# Where a Nanobody Meets Dihydrofolate Reductase, One Substitution at a Time

The target is dihydrofolate reductase from Phycisphaerales, and the binder is a nanobody; residues are numbered sequentially along each chain.

Target sequence: MATVLIAAMGLNRVIGREGDLPWHQPADLAHFKKLTLHHPVIMGRKTFESFEGTLPGRLNIVVTRNQEYRASGADVVASLESAIATGKKKQPKSDIYVAGGGEIYAQALTAADRIELTLIHAQPEGDAEFPGLPAGDFQVTQVRYREPDAANPLAMTFLTLERD

Starting nanobody: QVQLVESGGGSVQAGGSLRLSCAASGYDISDYVVAWFRQAPGKGDERVAVIMEVLDITNYADSVKGRFTISQDNAKNTVYLQMNSLKPEDTALYYCASREPFFFGGGKYNWGQGTQVTVSS

This is the structural model for those sequences.
């Protein structure tokens, strides 16, 4: 079982602007669904709230320090370490996905075995970035280019990075 | 030019049913978050139902759970709100709205004009 970060970023590493995604690329959402279905998914509270409900067919794990926070259909935990432990306990044969936001990505890098990274072929303005990867820790093992289309105006590249 | 047009409002007796429609043009509604909101006289907005089809998410306010059903017909680019077992408290102006997915706490909705639902006792 692996701990896997799943993220999309611009070529300039931007992942957000004022709490929003700075692109409209529904094929990346379909990619997210395909990879995460039937797996545990760890999210920060704001990312979880952006979905407007639990992700069906997935074990939803929400990280927040707010001990009063409640989310029907999700496991609420106080730390990333507890989130990973919960995923391993409830689905010991499954890879565990970490879906952000930015603080959760930064915390998860040291535990990550794999990164499923979508490069959006743009350089949007933004105020949130995906964390820099330590040199030599990860190598690209898969690359898949996707051309733009009517619903997805930007080209994208799906990368799989694996820890040495 | 994204447009949302609601229809299906009207007057019914308590215990009755109505189906609201939200027809979208200018974009593929299946790529967006679509929600129904309502505003009763003298009250703030309440989000009663939401659908995000690409991620298979539906959700409901506690006040309507078990009575209202949101659904989507992609061939017609239309979202529905089936409202059963209506109560006088459901009397409100109902709005369809859509937004981009993955907004972190600040999503900007595109709004329809609204359709009135009146439930008499």
């Amino acid at each position: 079982m692996a701990t896997v970060l799943i993220a999309a970023m611009g070529l300039n590493r931007v992942i957000g602007r004022e709490g929003d995604l700075p692109w409209h690329q529904p094929a990346d959402l379909a990619h997210f669904k395909k990879l995460t279905l039937h797996h545990p998914v760890i999210m920060g509270r704001k990312t979880f709230e952006s979905f407007e409900g639990t992700l069906p067919g997935r074990l939803n794990i929400v990280v927040t320090r707010n001990q009063e926070y409640r989310a029907s259909g999700a496991d609420v935990v106080a730390s990333l370490e507890s989130a990973i432990a919960t995923g391993k306990k409830k689905q010991p044969k499954s890879d565990i996905y970490v879906a952000g936001g930015g603080e959760i990505y930064a915390q998860a890098l040291t535990a990550a075995d794999r990164i499923e990274l979508t490069l959006i072929h743009a350089q949007p303005e933004g105020d949130a970035e995906f964390p820099g990867l330590p040199a030599g820790d990860f190598q690209v093992t898969q690359v898949r280019y996707r051309e733009p289309d009517a619903a997805n105006p930007l080209a994208m590249t799906f990368l799989t990075l694996e820890r040495d | 030019q994204v447009q949302l047009v609601e229809s299906g409002g009207g007057s019914v007796q308590a215990g009755g049913s109505l189906r609201l429609s939200c027809a979208a043009s200018g974009y593929d509604i299946s790529d967006y978050v679509v929600a129904w909101f309502r505003q009763a006289p003298g009250k703030g907005d309440e989000r009663v139902a939401v659908i995000m089809e690409v991620l298979d998410i539906t959700n409901y306010a506690d006040s309507v759970k078990g009575r209202f059903t949101i659904s989507q017909d992609n061939a017609k680019n239309t979202v529905y709100l089936q409202m059963n077992s209506l109560k006088p408290e459901d009397t409100a102006l109902y709005y369809c709205a859509s937004r981009e997915p993955f907004f972190f706490g600040g999503g900007k909705y595109n709004w329809g004009q609204g359709t009135q639902v009146t439930v008499s006792s």

Every structure and every effect on binding described here was computed by a prediction model, not measured in a laboratory.

## CDR2 and CDR3 around Lys33, His24 and Glu52

The first variant changed Asp56 to Phe, in CDR2. Computed binding went down sharply, so the starting design remained the best design so far. Asp56 had formed a salt bridge with the target's Lys33 and rested against its Pro56. With Phe there, the model found no reliable placement for the binder. Phe carries no charge to pair with Lys33, which probably contributed.

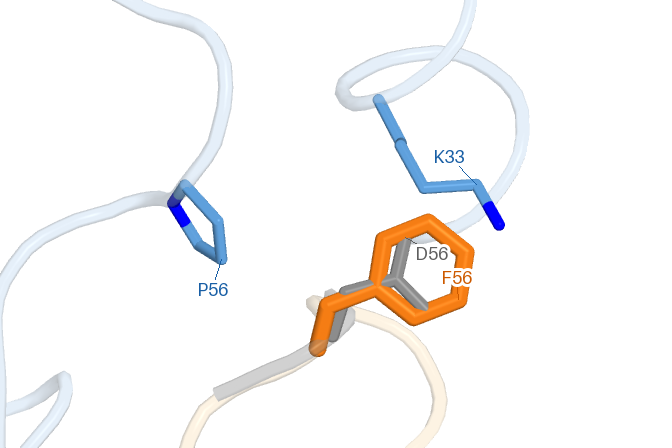
Asp56 to Phe, with the old side chain in gray, the new one in orange, and the target's Lys33 and Pro56 in blue. The close-ups each come from a single predicted structure, whose polar contacts are dashed; a bond that most other predictions lack is treated as absent in the text.

Next came Glu100 to Leu, in CDR3. This substitution was predicted to impair binding, and it was not kept. Glu100 had both hydrogen-bonded to and touched the target's His24. The variant gave no dependable pose, so its new contacts cannot be read. Leu's side chain cannot form hydrogen bonds, a likely part of the loss.

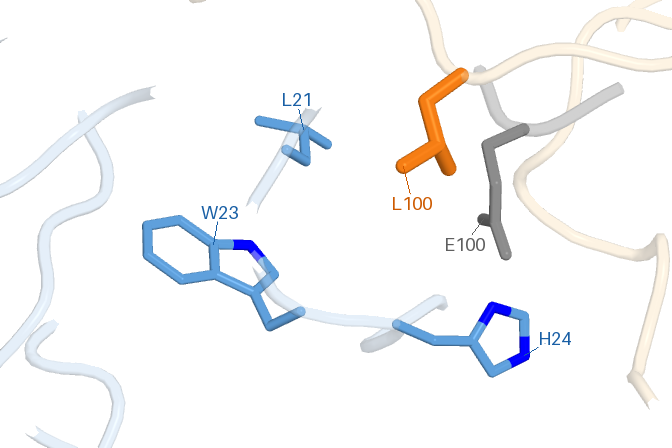
Glu100 to Leu, near the target's Leu21, Trp23 and His24.

Another variant replaced Asn59 with Leu, in CDR2. The predicted effect was strongly negative, and the best design so far stood. Asn59's side chain had hydrogen-bonded to the backbone of the target's Glu52. Leu cannot replace that bond, which may help explain why the model lost confidence in the complex.

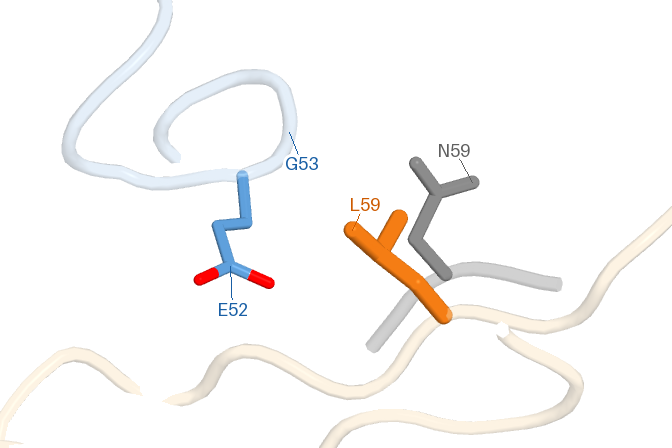
Asn59 to Leu, near the target's Glu52 and Gly53.

## CDR3 beside Gly19, Leu21 and Ser50

Phe104 to Arg left computed binding about where it was, and the substitution was not carried forward. The residue kept its backbone-to-backbone hydrogen bond with the target's Gly19, but its side chain exchanged Leu21 for Gly19 and Lys46. Elsewhere, the binder's Val54 reached the target's Ala30, while Arg99 lost its hydrogen bond to the backbone of Ser50. Placing Arg near Lys46, another positive charge, offers no obvious advantage.

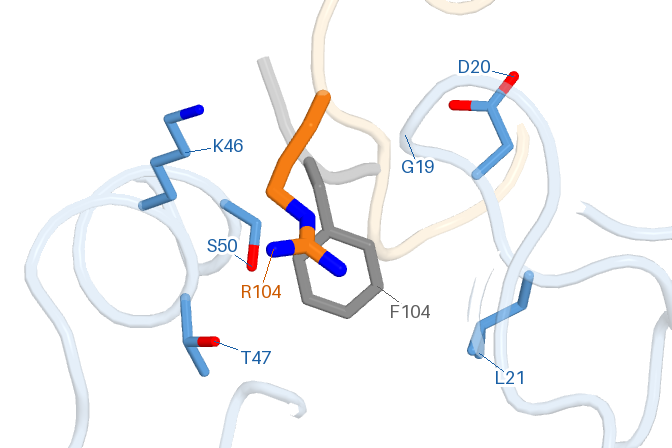
Phe104 to Arg, near the target's Gly19, Asp20, Leu21, Lys46, Thr47 and Ser50.

With Phe102 to Tyr, the predicted effect was close to nil, and the best design so far stayed in place. Phe102 had touched the target's Leu21, Leu29 and Phe51. Tyr102 kept Leu21, added Asp20 and made a backbone hydrogen bond to Ser50, but gave up Leu29 and Phe51. The neighboring Phe103 also gained contact and a backbone-to-backbone hydrogen bond with Thr47. These gains and losses may simply have offset one another.

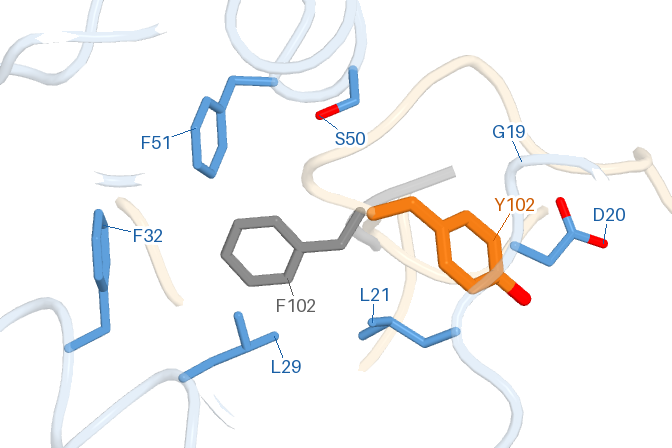
Phe102 to Tyr, near the target's Gly19, Asp20, Leu21, Leu29, Phe32, Ser50 and Phe51.

## All three CDRs, from Pro26 to Asp20

One variant combined three substitutions: Asp31 to Asn in CDR1, Val54 to Thr in CDR2, and Arg99 to Tyr in CDR3. Together they were predicted to impair binding, and none was kept. Before the change, Asp31 lay against the target's Pro26 and Val54 against Leu29, while Arg99 formed a salt bridge with Glu52 and hydrogen-bonded to the backbone of Ser50. Tyr cannot supply Arg's charge, but with no trustworthy pose and three simultaneous changes, the loss cannot be assigned to any one of them.

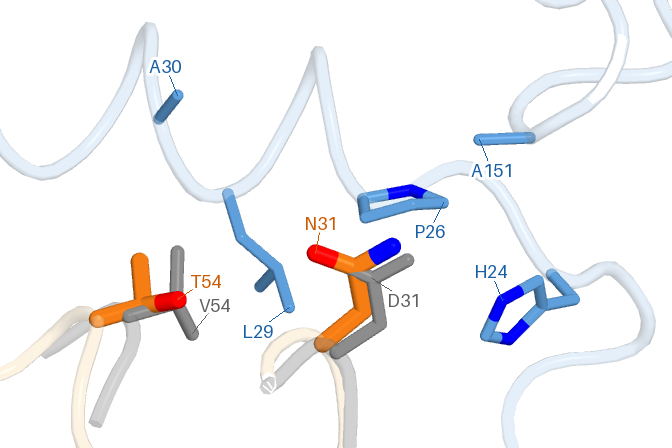
Asp31 to Asn and Val54 to Thr, laid onto the earlier design's pose near the target's His24, Pro26, Leu29, Ala30 and Ala151.

Ile57 to Thr, in CDR2, was predicted to improve binding and became part of the best design so far. Ile57 had touched the target's Phe51 and Gly53. Thr57's side chain hydrogen-bonded to the backbone of Phe51 and touched Gly53 and Leu55. The binder's Leu55 also met the target's Leu55, and Gly107 gained a backbone hydrogen bond to Asp20, although Asn59 lost its bond to Glu52's backbone and Arg99 its contact with Glu52. A small polar side chain appears to suit this spot.

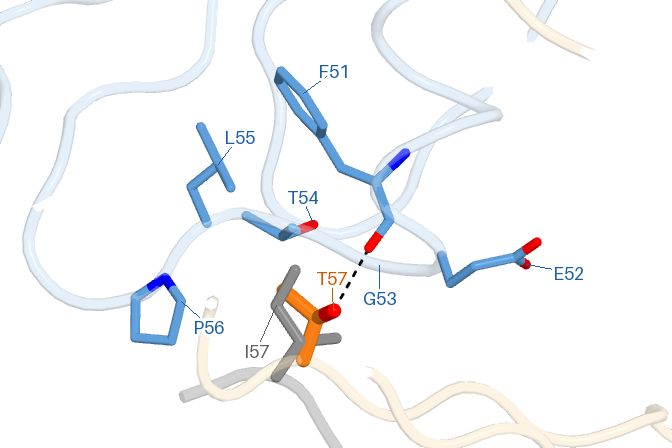
Ile57 to Thr, near the target's Phe51, Glu52, Gly53, Thr54, Leu55 and Pro56.

Gly106 to Ala, in CDR3, produced almost no predicted change and was set aside. Gly106 had shared a backbone-to-backbone hydrogen bond with the target's Gly19; Ala106 only grazed Asp20, and Gly107 lost its backbone hydrogen bond to Asp20. The contacts do not show why these losses carried so little predicted cost.

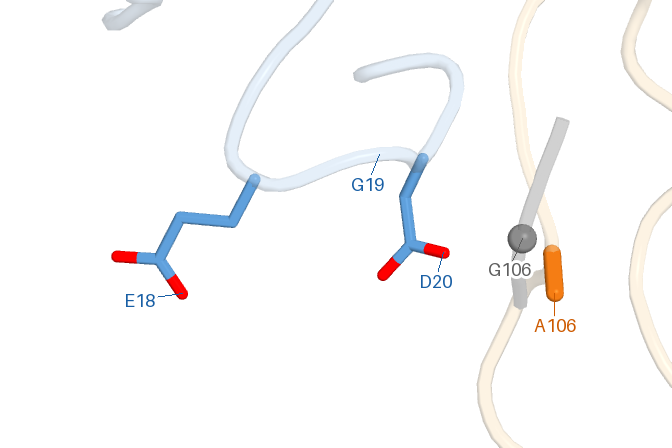
Gly106 to Ala, near the target's Glu18, Gly19 and Asp20.

Back in CDR2, Asn59 to His sent computed binding down sharply, so Asn59 was retained. In the best design so far, Asn59 made only light contact with the target's Glu52 and Gly53. The His variant yielded no reliable pose, and such slight contacts do not account for so large a drop.

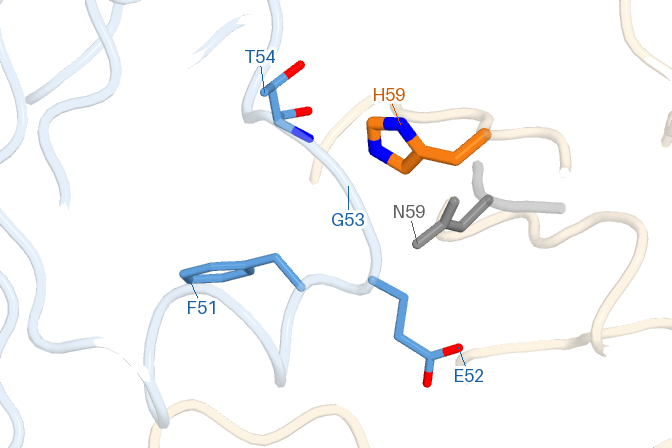
Asn59 to His, near the target's Phe51, Glu52, Gly53 and Thr54.

## CDR3 against Leu21 and Asp20

Phe102 to Ser was predicted to improve binding greatly, and it was carried forward. Phe102 had touched the target's Leu21 and made a backbone hydrogen bond to Ser50. Ser102 kept the bond and dropped the Leu21 contact. Meanwhile, the binder's Asp56 now touched the target's Pro56, and Phe104 touched Gly16 and Gly19. A large aromatic side chain may be unnecessary here, which would agree with Tyr having brought no gain.

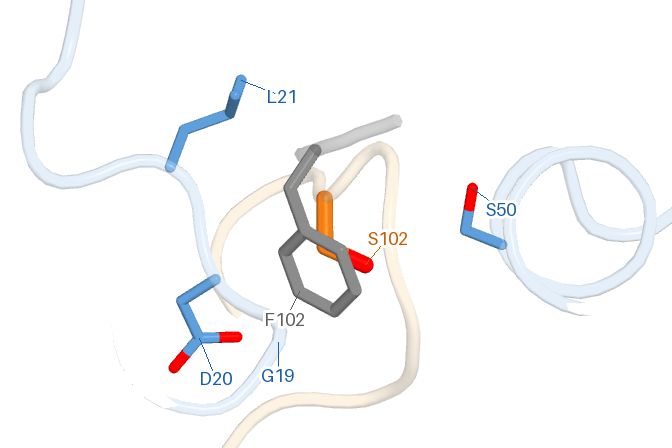
Phe102 to Ser, near the target's Gly19, Asp20, Leu21 and Ser50.

Gly106 to Lys had a negative predicted effect, and the best design so far was unchanged. Lys106 merely brushed the target's Asp20, forming no salt bridge. Ser102 lost its backbone hydrogen bond to Ser50, and Phe103 lost Leu29 and Phe32, outweighing new contacts from Val54 to Ala30 and from the binder's Leu55 to Leu29. Bulk may be the difficulty, since the much smaller Ala was tolerated.

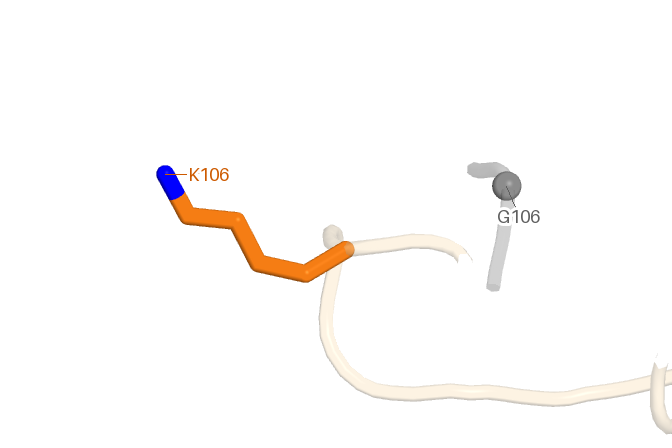
Gly106 to Lys, with the old binder laid onto the new pose and no target residue close enough to be drawn.

## CDR1 and CDR3 around His24

In CDR1, Asp31 to Ile was predicted to impair binding severely and was not retained. Asp31 had touched the target's Pro26; Ile31 touched Pro26, His24 and Ala151. Yet Glu100 lost its hydrogen bond to His24, and Phe103 lost Phe32. Greasy contact probably did not make up for the lost polar character.

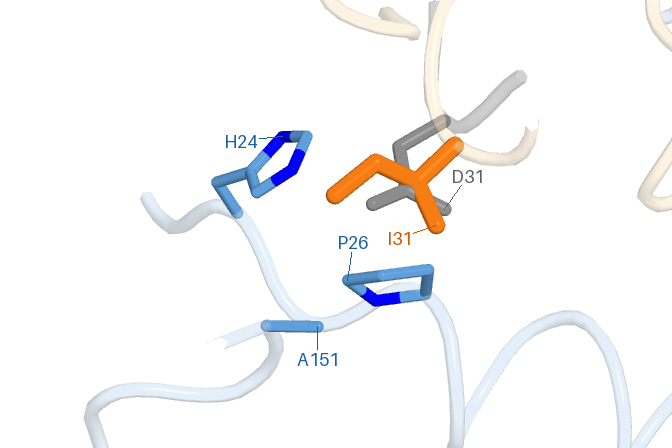
Asp31 to Ile, near the target's His24, Pro26 and Ala151.

Pro101 to Tyr, in CDR3, raised computed binding and entered the best design so far. Tyr101 kept Pro101's contact with the target's Leu29 and added a backbone hydrogen bond to His24. The whole pose shifted: Asp31 gained a backbone hydrogen bond to His24 and touched Ala151, and Met52 reached Glu52. In exchange, the binder's Leu55 left the target's Leu55, Arg99 lost its salt bridge with Glu52, and Glu100 lost its hydrogen bond to His24. A larger aromatic side chain may suit this position.

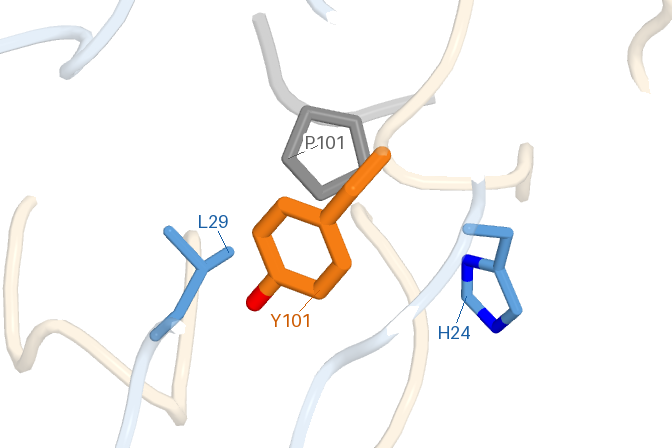
Pro101 to Tyr, near the target's His24 and Leu29.

A further CDR3 variant combined Ser102 to Gly, Phe104 to Pro and Gly107 to Arg. The trio was predicted to improve binding, and all three were carried forward. Ser102's side chain had hydrogen-bonded to the backbone of the target's Leu21 and touched Trp23; Gly102 only skimmed both. Phe104's light contacts disappeared with Pro. Arg107 formed a salt bridge with Asp20, where Gly107 had made no lasting contact, and Phe103 gained Arg17, Pro22 and a backbone-to-backbone hydrogen bond with Leu21. The new charge pairing is a plausible contributor, but the shares cannot be separated.

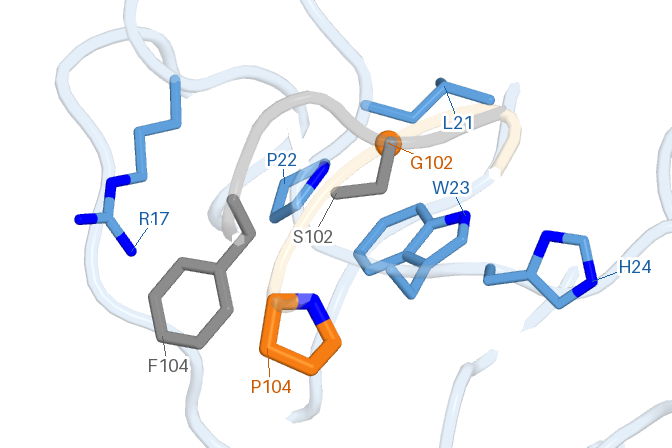
Ser102 to Gly and Phe104 to Pro, near the target's Arg17, Leu21, Pro22, Trp23 and His24.

Glu100 to Ser, Tyr101 to Phe and Phe103 to Ser were then tried together. Computed binding barely moved, and none was kept. Ser100 still touched the target's His24. Phe101 retained its backbone hydrogen bond to His24 and its Leu29 contact, adding Pro26 and His24. Ser103 kept only the backbone-to-backbone bond with Leu21, losing those with Trp23 and His24 and its side chain contacts. Arg99 regained its salt bridge with Glu52, while Asn59 lost a hydrogen bond to that residue. Gains and losses may have balanced.

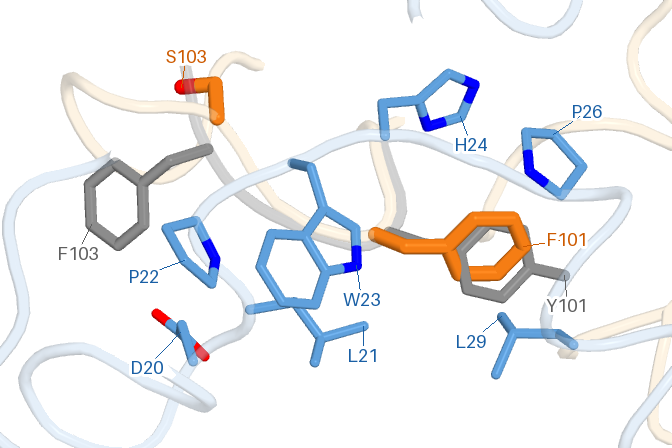
Tyr101 to Phe and Phe103 to Ser, near the target's Asp20, Leu21, Pro22, Trp23, His24, Pro26 and Leu29.

## CDR2 and CDR1 from Phe51 to His24

Leu55 to Asn, in CDR2, was predicted to impair binding, so Leu55 stayed. It had nestled against the target's Leu29, Phe32 and Phe51; Asn55 made only glancing contacts. Arg99 regained its salt bridge with Glu52, but backbone hydrogen bonds from Asp31 to His24 and from Val54 to Lys33 disappeared. Polar Asn is probably a poor match for this greasy patch.

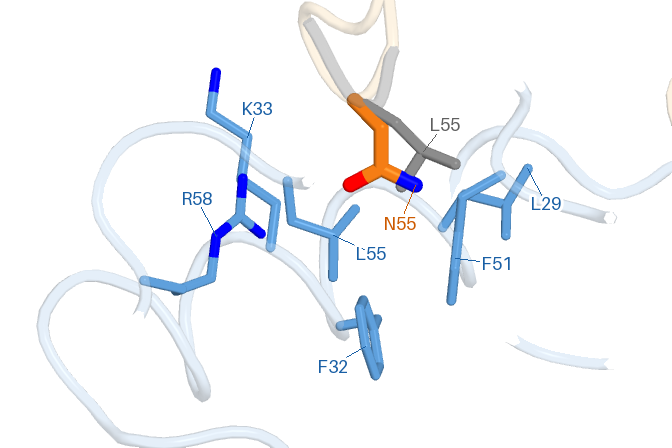
Leu55 to Asn, near the target's Leu29, Phe32, Lys33, Phe51, Leu55 and Arg58.

Tyr32 to Gln, in CDR1, had little predicted effect and was not adopted. Tyr32 had rested against the target's His24, which Gln32 hardly met. Phe103 lost backbone-to-backbone hydrogen bonds with Trp23 and His24, but Arg107 gained a salt bridge with Glu18, a possible compensation.

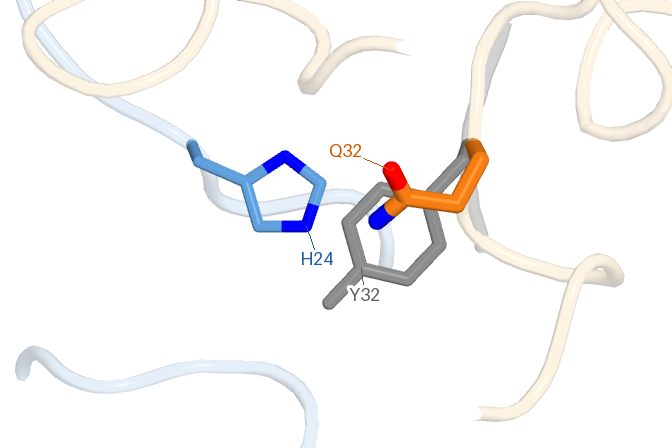
Tyr32 to Gln, near the target's His24.

Thr57 to Tyr, in CDR2, was predicted to impair binding greatly, and Thr57 remained. Tyr57's side chain hydrogen-bonded to the backbones of the target's Glu52 and Gly53, and Arg99 regained its salt bridge with Glu52. However, Val50 lost Glu52, and Met52 lost both Phe51 and Glu52. Tyr's size may have disturbed these neighbors.

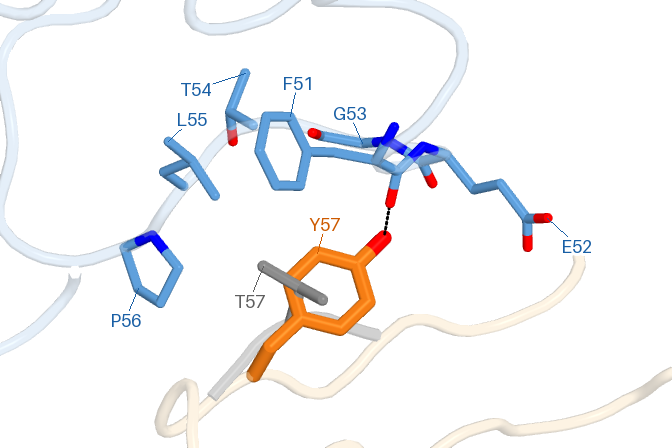
Thr57 to Tyr, near the target's Phe51, Glu52, Gly53, Thr54, Leu55 and Pro56.

## The resulting design

The overall best design carried Ile57 to Thr, Pro101 to Tyr, Phe102 to Gly (by way of Ser), Phe104 to Pro and Gly107 to Arg. It was predicted to bind far better than the start, with a confident modelled interface; whether it really binds is unknown.

Final nanobody: QVQLVESGGGSVQAGGSLRLSCAASGYDISDYVVAWFRQAPGKGDERVAVIMEVLDTTNYADSVKGRFTISQDNAKNTVYLQMNSLKPEDTALYYCASREYGFPGGRKYNWGQGTQVTVSS

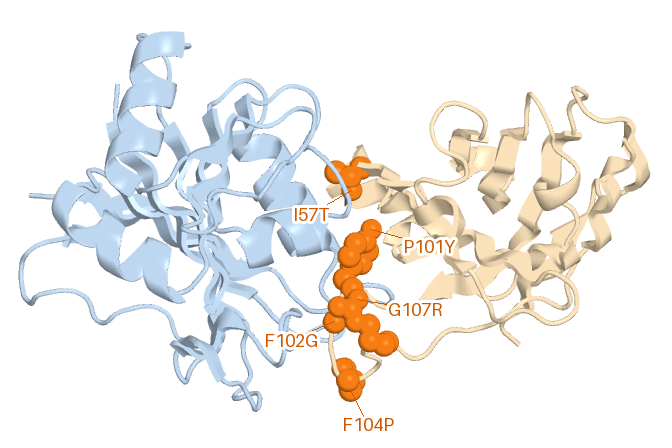
The whole final complex, with the target in pale blue, the binder in pale orange and the side chains that differ from the start as orange spheres.

## What this target wants from a binder

In CDR2, the predictions favor a greasy Leu55 against the target's Leu29, Phe32 and Phe51, an acidic Asp56 opposite Lys33, and a small polar Thr57 beside Phe51. They also favor Asn59: Leu and His both fared far worse, though the contacts only partly explain why.

In CDR1, they favor Asp31 over Ile, while position 32 tolerates Gln as well as Tyr. In CDR3, they favor a large aromatic residue at 101 and a small one at 102. Position 106 accepts Gly or Ala but not Lys. Arg107 facing Asp20 looks promising, though it was tested only in company. Leu at position 100 was unfavorable in the starting design; Ser was tolerated later, alongside other changes.

The predictions therefore advise against greasy replacements at Asp31, Asp56 and Asn59, a polar one at Leu55, and bulk at 57 or 106.